Mutational analysis of a minibinder designed against a sucrose phosphatase-like protein

The target was a sucrose phosphatase-like domain-containing protein from Pseudomonadota.

Target sequence: MGSEIYHLDANGVSYTTDRAWREVVSRGWSREDVRAVLGQVPDLVPQGPLEQRPHKLSYFGDAATARRVRGRLDAAGLAASIIHSHGRYLDVLPPAASKGTAVDHVRALYGLAEGNVFVAGDSGNDVEMLRVRRQAIIVANFSDDLATHAALGHSYVARASHARGVIEGVAHFRKTPVHAG

Starting binder sequence: RFPLVLIQNSSAVSGVEIEPERLPETNRTRVRVRYRRRGEERSFSIFVDPDDGSLSESPDSDSSDLGDFFPILRP

Predicted complex (target, then binder):
């Protein structure tokens, strides 16, 4: 689906998808119009069919191709989020589908205070989410594209990688209140 | 009551299959998530205790999976 929120049923043996979130991500998303425009971009190669989802179109392309994709979609008046990663992956998603807005959706649904929300990331595609949350964790195995974002100075940079880094960051925030140190 | 919410908002992820299973001896639920990341098959498990809302993770989890999925326990 490209972006989904899953709820475990009260019986604990099944799950449902968040229908309201699907409506949010569908707004302003003209998938087939986007696909048609992108079919005209040279050097933009579709990834396999399993990577193509109702709310995600996936391609291979370099940074110059990503810039052309942005220009073509803008010229056609088609709103989209473009994510270029590892110098080769080029994913096109609904403009409303971001990690930050998904977290905001769930936070609003459950009435969660900011102090009860932790976010963690390891790459440049996490910057939007990490920037706006007070309890942001950067794990030790982060990529170089994350290291260049000065707006993340509030984040806790863990000494451990992976899940251990997330656990370290949660423990840090629970015993070190914001502005304590 | 929904003790667990999973957010998947990664452009690298496809083929998501979520398999909750009640573990009768412990009254916990194992939530197994299987998916592909850039064509590579991956999985992790989260164990949820519905009585106190605690989470524990599979020993084979890593931070890449955390970048792809965000579990939230309902208080």

All structures and effects on binding reported here came from computation rather than experiment.

The first mutant combined V5L and I18M. In the starting binder, which served as the template, Val5 lay against target His7, Val106 and Tyr110, and Ile18 against target Tyr6 and Tyr15. When the pair was introduced, predicted binding declined. No reliable complex was obtained. Both mutations replaced a β-branched strand residue with a more flexible one, which may have loosened the fit.

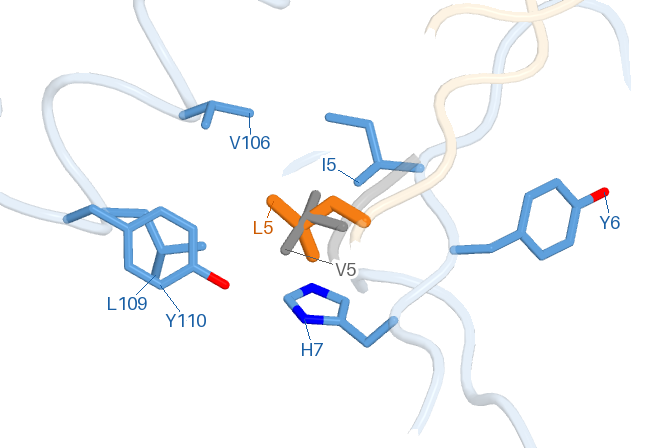
V5L near target His7, Val106 and Tyr110, with the old side chain in gray, the new one in orange and target residues in blue. In every panel, a dashed line is a polar contact in that particular model; only those that persist from model to model count as bonds in the text.

Q8R, T29Q, R38N and S63W came next. Binder Gln8 paired its backbone with target Glu4, Thr29 grazed target Gly12, and Ser63 hydrogen-bonded to target His162. Binder Arg38 engaged target Ser85 and Tyr89 and formed a salt bridge with Asp91. Here the mutations lowered predicted binding. The binder could not be placed with confidence, although removal of the charge facing Asp91 was one plausible cost.

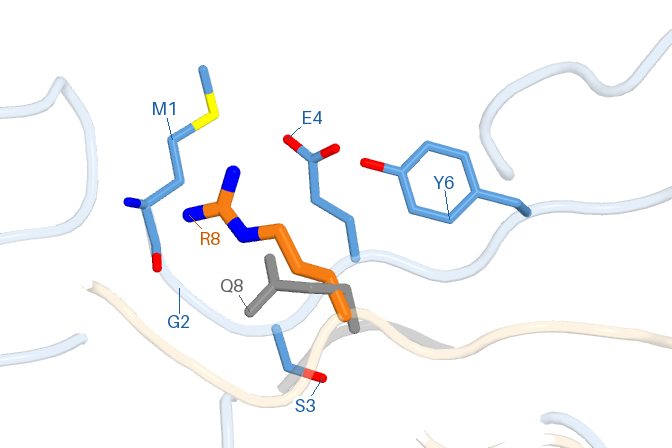
Q8R beside target Ser3, Glu4 and Tyr6.

Q8E and S64D altered the same binder glutamine, paired with target Glu4, and a helix serine that brushed target His162. This mutant showed a predicted gain in affinity and became the template. Glu8 paired with the backbone of target Gly2 and Glu4, hydrogen-bonded to Ser3 and Tyr6, and formed a salt bridge with Arg53, while binder Asp64 remained peripheral. The backbone bond of binder Leu4 also moved from target Leu8 to Tyr15. The new carboxylate seemed the likelier source of the gain, though it was not tested alone.

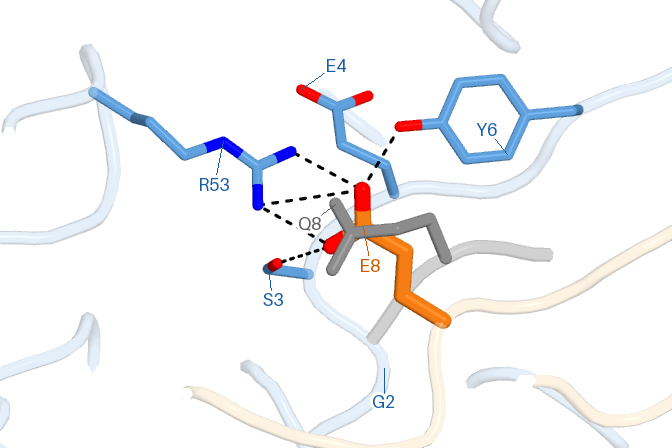
Q8E among target Gly2, Ser3, Glu4, Tyr6 and Arg53.

F2Y, S11A, P71L and R74H followed. Binder Phe2 rested on target Leu8 and Tyr15, Ser11 bonded to target Lys56 and Asp91 and touched Leu93, and Arg74 bonded to target Tyr110. Binder Pro71 had no stable partner. With these mutations, modelled binding improved, and they were carried forward. Ala11 kept the backbone bond to Lys56 and still touched Asp91, His74 lay against target Tyr110 and Leu112, Leu71 skimmed target Phe118, and Tyr2 disengaged. Binder Leu6 gained packing on target Tyr6 and Tyr15. Better nonpolar packing may have outweighed the lost side-chain hydrogen bonds.

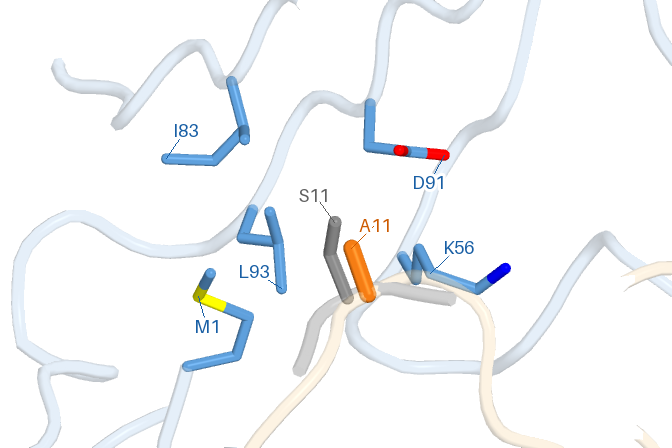
S11A near target Lys56, Asp91 and Leu93.

S63P and F70L changed a binder serine that by then had no lasting contact and a phenylalanine seated on target Val119, Ala120 and Met129. The pair kept predicted binding about steady, and the template was retained. Pro63 settled on target His162 and Leu70 on target Lys99 and Met129, while backbone bonds to target Arg174 disappeared. These changes may have cancelled, and an aromatic ring at binder position 70 appeared dispensable.

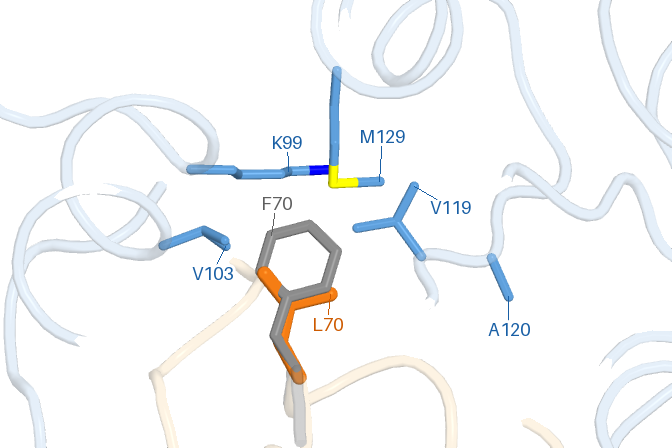
F70L among target Lys99, Val119, Ala120 and Met129.

S63P was then combined with P3V, which replaced a binder proline at the edge of target Leu8. The computed result was a loss in affinity. Val3 and Pro63 made only glancing contacts. Binder Leu4 returned to pairing with target Leu8, and binder Leu4, Leu6 and Pro20 all lost their hold on target Tyr15, suggesting that the first strand had shifted to a less favorable position.

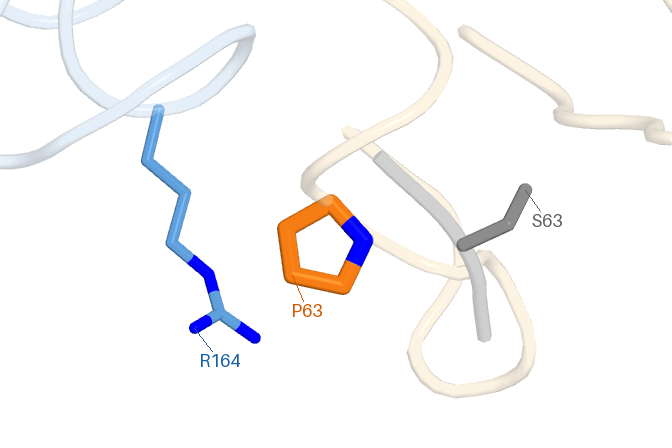
S63P near target Arg164, with the old binder laid onto the new pose.

The next mutant carried L6A, I7E, L55Q and F70W. Binder Leu6 lay on target Tyr6 and Tyr15, Ile7 on target Gly2, Ile5, Ala102 and Val103, and Phe70 on target Val119, Ala120 and Met129. Binder Leu55 grazed target Ile167 and Val170. When these were introduced, predicted binding declined sharply, and no dependable pose remained. Placing a carboxylate in the nonpolar site of Ile7 was probably costly, but the other mutations could also have contributed.

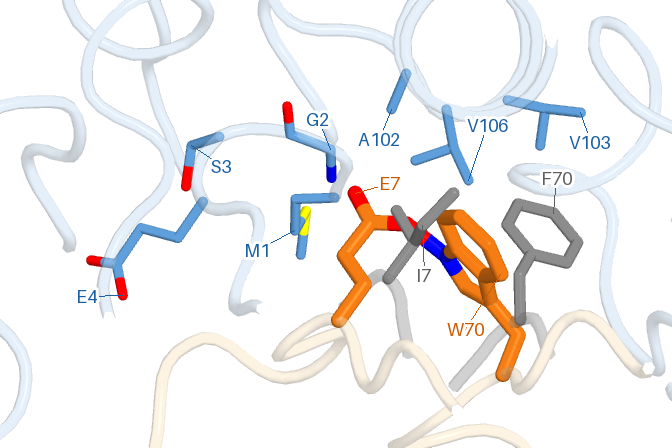
I7E and F70W, with target Gly2, Ala102, Val103 and Val106.

I18Y and L73D replaced the binder isoleucine on target Tyr6 and Tyr15 and a leucine lightly touching target Asn116 and Arg174. Together they greatly lowered predicted binding. The model gave no trustworthy arrangement. A ring may have crowded the target tyrosines, or aspartate, which forms strands poorly, may have destabilized the binder.

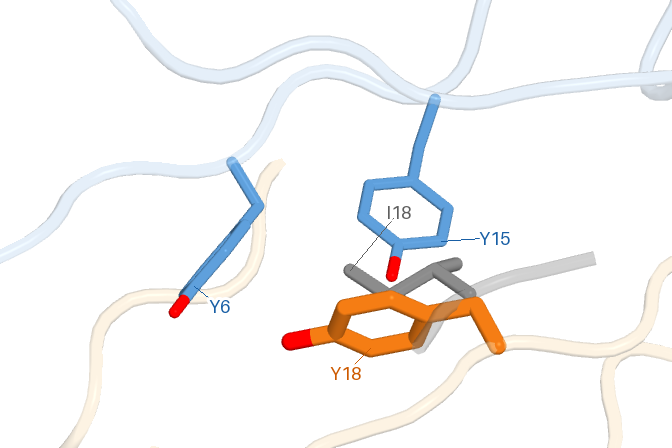
I18Y beside target Tyr6 and Tyr15.

V13E was paired with I18M. Binder Val13 bonded through its backbone to target Arg53, and Ile18 lay on target Tyr6 and Tyr15. The mutant showed a large predicted loss in affinity, with no well-defined complex. Methionine at position 18 had now accompanied a decline with different partners, which cast suspicion on it without isolating its effect.

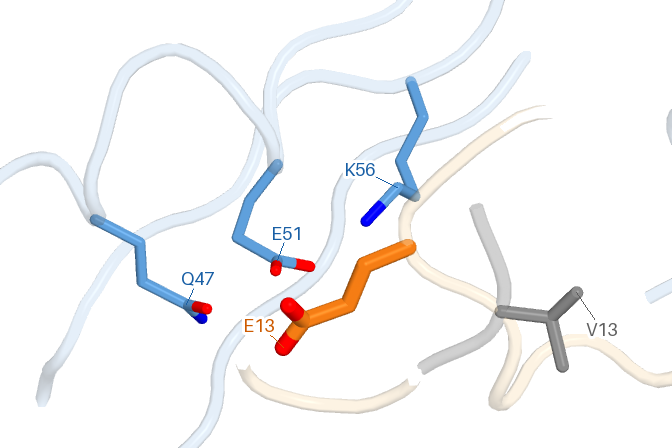
V13E near target Gln47, Glu51 and Lys56, with the mutant laid onto the earlier design's pose.

L66E and F70P affected binder Leu66, on target Ala163 and Val166, and binder Phe70, on target Val119, Ala120 and Met129. On their introduction, modelled binding fell steeply, and the binder's placement became uncertain. Glutamate would have brought charge to a nonpolar patch, and proline, unlike the leucine tolerated earlier, could have distorted the strand.

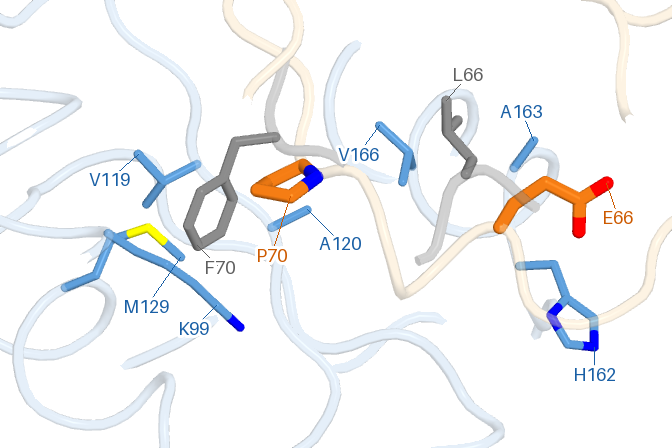
L66E and F70P, with target Val119, Ala120, Met129, Ala163 and Val166.

E8W and I72L were examined together. Binder Glu8 held its network with target Gly2, Ser3, Glu4, Tyr6 and Arg53, and Ile72 rested on target Val103 and Val106. Here the mutations lowered predicted binding severely. No credible pose emerged. Tryptophan could not have formed the salt bridge with Arg53, and its bulk probably suited this polar site poorly.

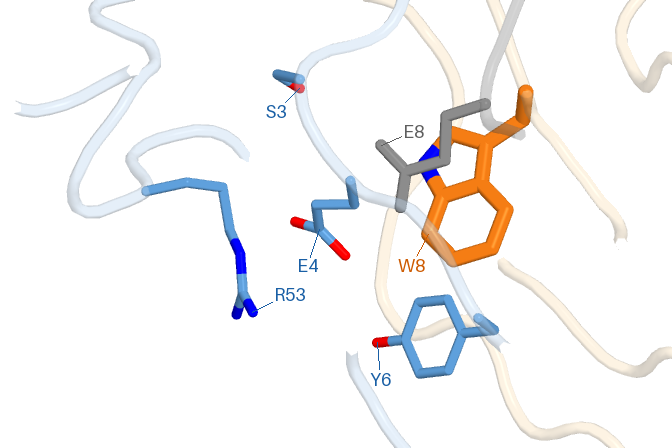
E8W beside target Ser3, Glu4, Tyr6 and Arg53.

Another mutant combined E8L, V13E, R38K and E57F. Binder Glu8 and Val13 both engaged target Arg53. Binder Arg38 bridged to target Asp91 near Gln47, Lys56 and Tyr89, while Glu57 touched target Ala163 and bridged to Arg164. The prediction was a large loss in affinity, without an interpretable complex. Removing the glutamates that faced target arginines offered a reasonable, though unproven, explanation.

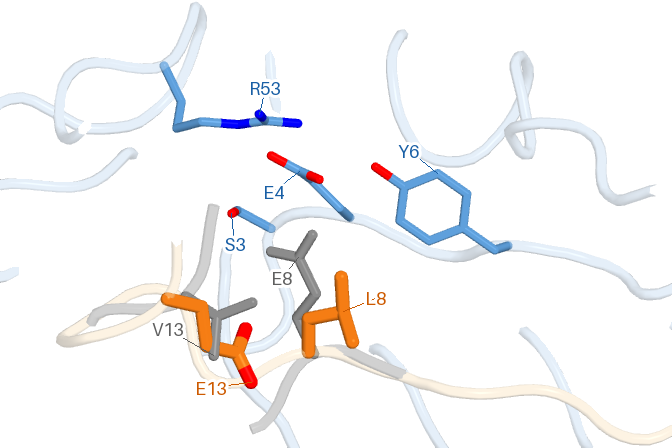
E8L and V13E, with target Ser3, Glu4, Tyr6 and Arg53.

I7L and I46M replaced binder Ile7, nestled among target Gly2, Ile5, Ala102 and Val103, and Ile46, which had no persistent target contact. With these substitutions, predicted binding declined. Leu7 kept Ile5 and Ala102 but lost Gly2 and Val103, and Met46 stayed off the interface. The site thus seemed sensitive to shape as well as hydrophobicity, although an indirect effect of Met46 could not be excluded.

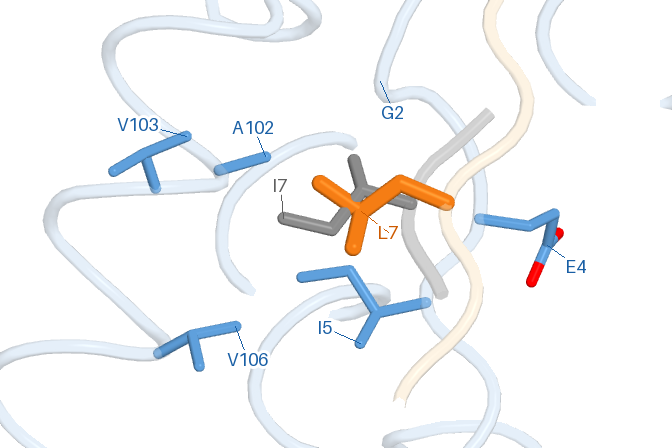
I7L among target Gly2, Ile5, Ala102 and Val103.

P20R and L66V changed binder Pro20, which covered target Leu8, Val13, Ser14 and Tyr15, and binder Leu66, on target Ala163 and Val166. The pair markedly lowered computed binding. Arg20 retained only Leu8, and the shorter Val66 only Ala163. Binder Leu4 again paired with target Leu8, and binder Leu4, Leu6 and Val31 lost target Tyr15. Reduced packing at both sites, along with the strand shift, probably accounted for the decline.

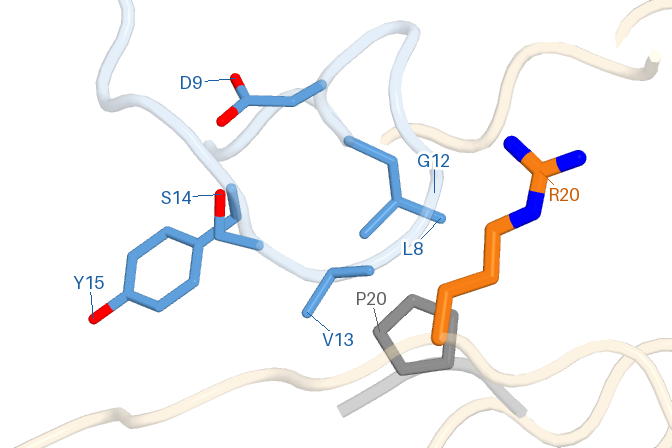
P20R beside target Leu8, Val13, Ser14 and Tyr15.

P3V, S63P and F70L were revisited together with N9A. Binder Asn9 hydrogen-bonded to target Lys99, Pro3 grazed target Leu8, Ser63 had no stable partner, and Phe70 lay on target Val119, Ala120 and Met129. This mutant showed a predicted gain in affinity and became the template. Val3 packed on target Leu8, Pro63 on His162, and Leu70 on Lys99 and Met129, while Ala9 made little contact. The hold on target Tyr15 survived. Leu70 may have taken over from Asn9 beside Lys99, but because the earlier pairings had been neutral or unfavorable and N9A was never tested alone, no single mutation could be credited.

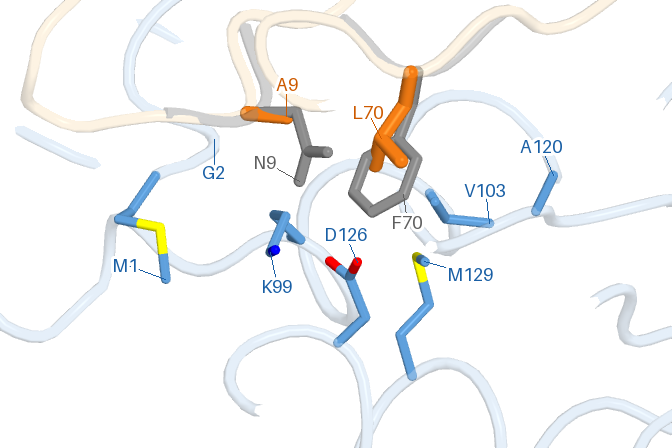
F70L and N9A, with target Met1, Lys99 and Met129.

L4V, V5A, I18L and L55Q followed. Binder Leu4 bonded through its backbone to target Tyr15, Val5 lay on target His7 and Val106, Ile18 lay on target Tyr6 and Tyr15, and Leu55 brushed target Ile167. When they were introduced, predicted binding declined. Val4 turned to target Leu8 and Tyr110, Ala5 made only faint contacts, Leu18 kept both tyrosines, and Gln55 disengaged. Binder Leu6 and Pro20 lost target Tyr15, again suggesting an unfavorable strand shift.

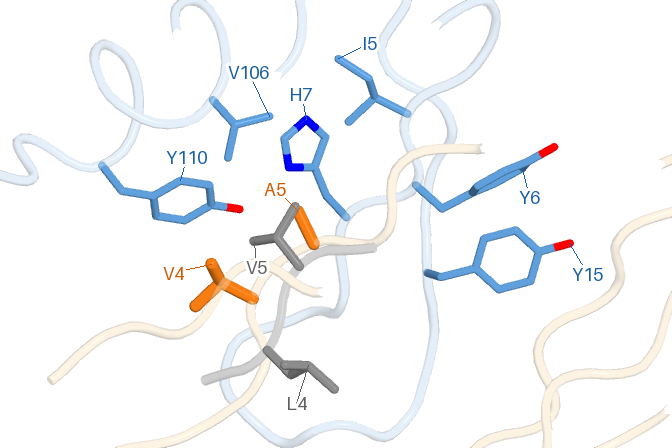
V5A and L4V, with target His7, Tyr15, Val106 and Tyr110.

E8D was combined with S58N, S61L and D62H. Binder Glu8 engaged target Gly2, Ser3, Glu4, Tyr6 and Arg53, whereas the other replaced residues lay in a loop without lasting target contacts. Here the mutations greatly lowered predicted binding. Asp8 kept the Arg53 salt bridge and bonded to the nearby target backbone but no longer reached Tyr6. In the loop, only Leu61 found a partner, target Ala163. The shorter acid or an altered loop may have been responsible, but the contacts did not readily explain so large a loss.

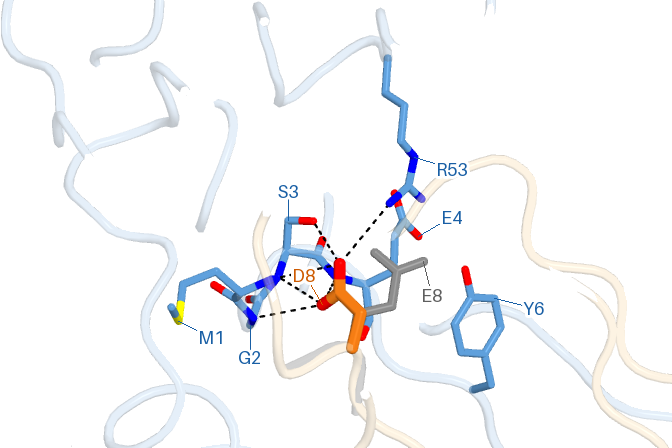
E8D among target Gly2, Ser3, Glu4, Tyr6 and Arg53.

The best design carried F2Y, P3V, Q8E, N9A, S11A, S63P, S64D, F70L, P71L and R74H. Its predicted binding was far better than that of the starting binder, and its interface was modelled with confidence.

Final binder sequence: RYVLVLIEASAAVSGVEIEPERLPETNRTRVRVRYRRRGEERSFSIFVDPDDGSLSESPDSDPDDLGDFLLILHP

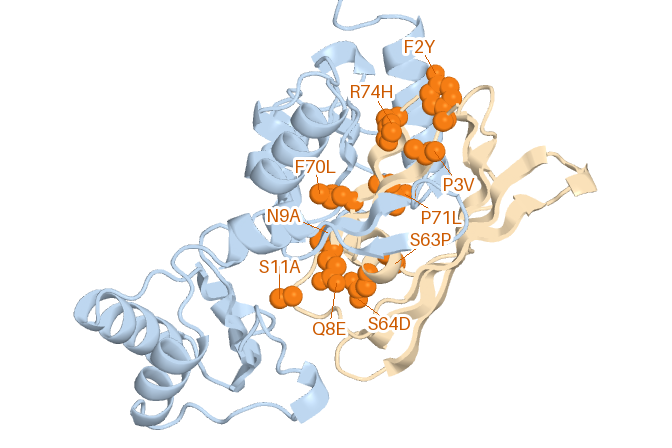
The whole final complex, with the target in pale blue, the binder in pale orange and side chains that differ from the start as orange spheres.

Overall, the predictions favored a binder strand paired with the target's N-terminal strand, with glutamate at binder position 8 reaching both target Tyr6 and Arg53. They favored valine at position 5 against target His7 and Val106, isoleucine at 7 against target Ile5, Ala102 and Val103, and nonpolar Leu6, Ile18 and Pro20 around target Tyr15. Elsewhere, the best model placed binder Arg38 opposite target Asp91, a small Ala11 beside that aspartate, and His74 against target Tyr110 and Leu112. Binder Pro63, Leu66, Leu70 and Ile72 supplied nonpolar cover for target His162, Ala163, Met129 and Val106, respectively.

The predictions disfavored charge at binder positions 7, 20 and 66, glutamate at 13, proline at 70, replacement of Glu8 or Ile18, and strand shifts that gave up packing on target Tyr15. Since every mutant carried several mutations, these preferences remained inferences from combinations.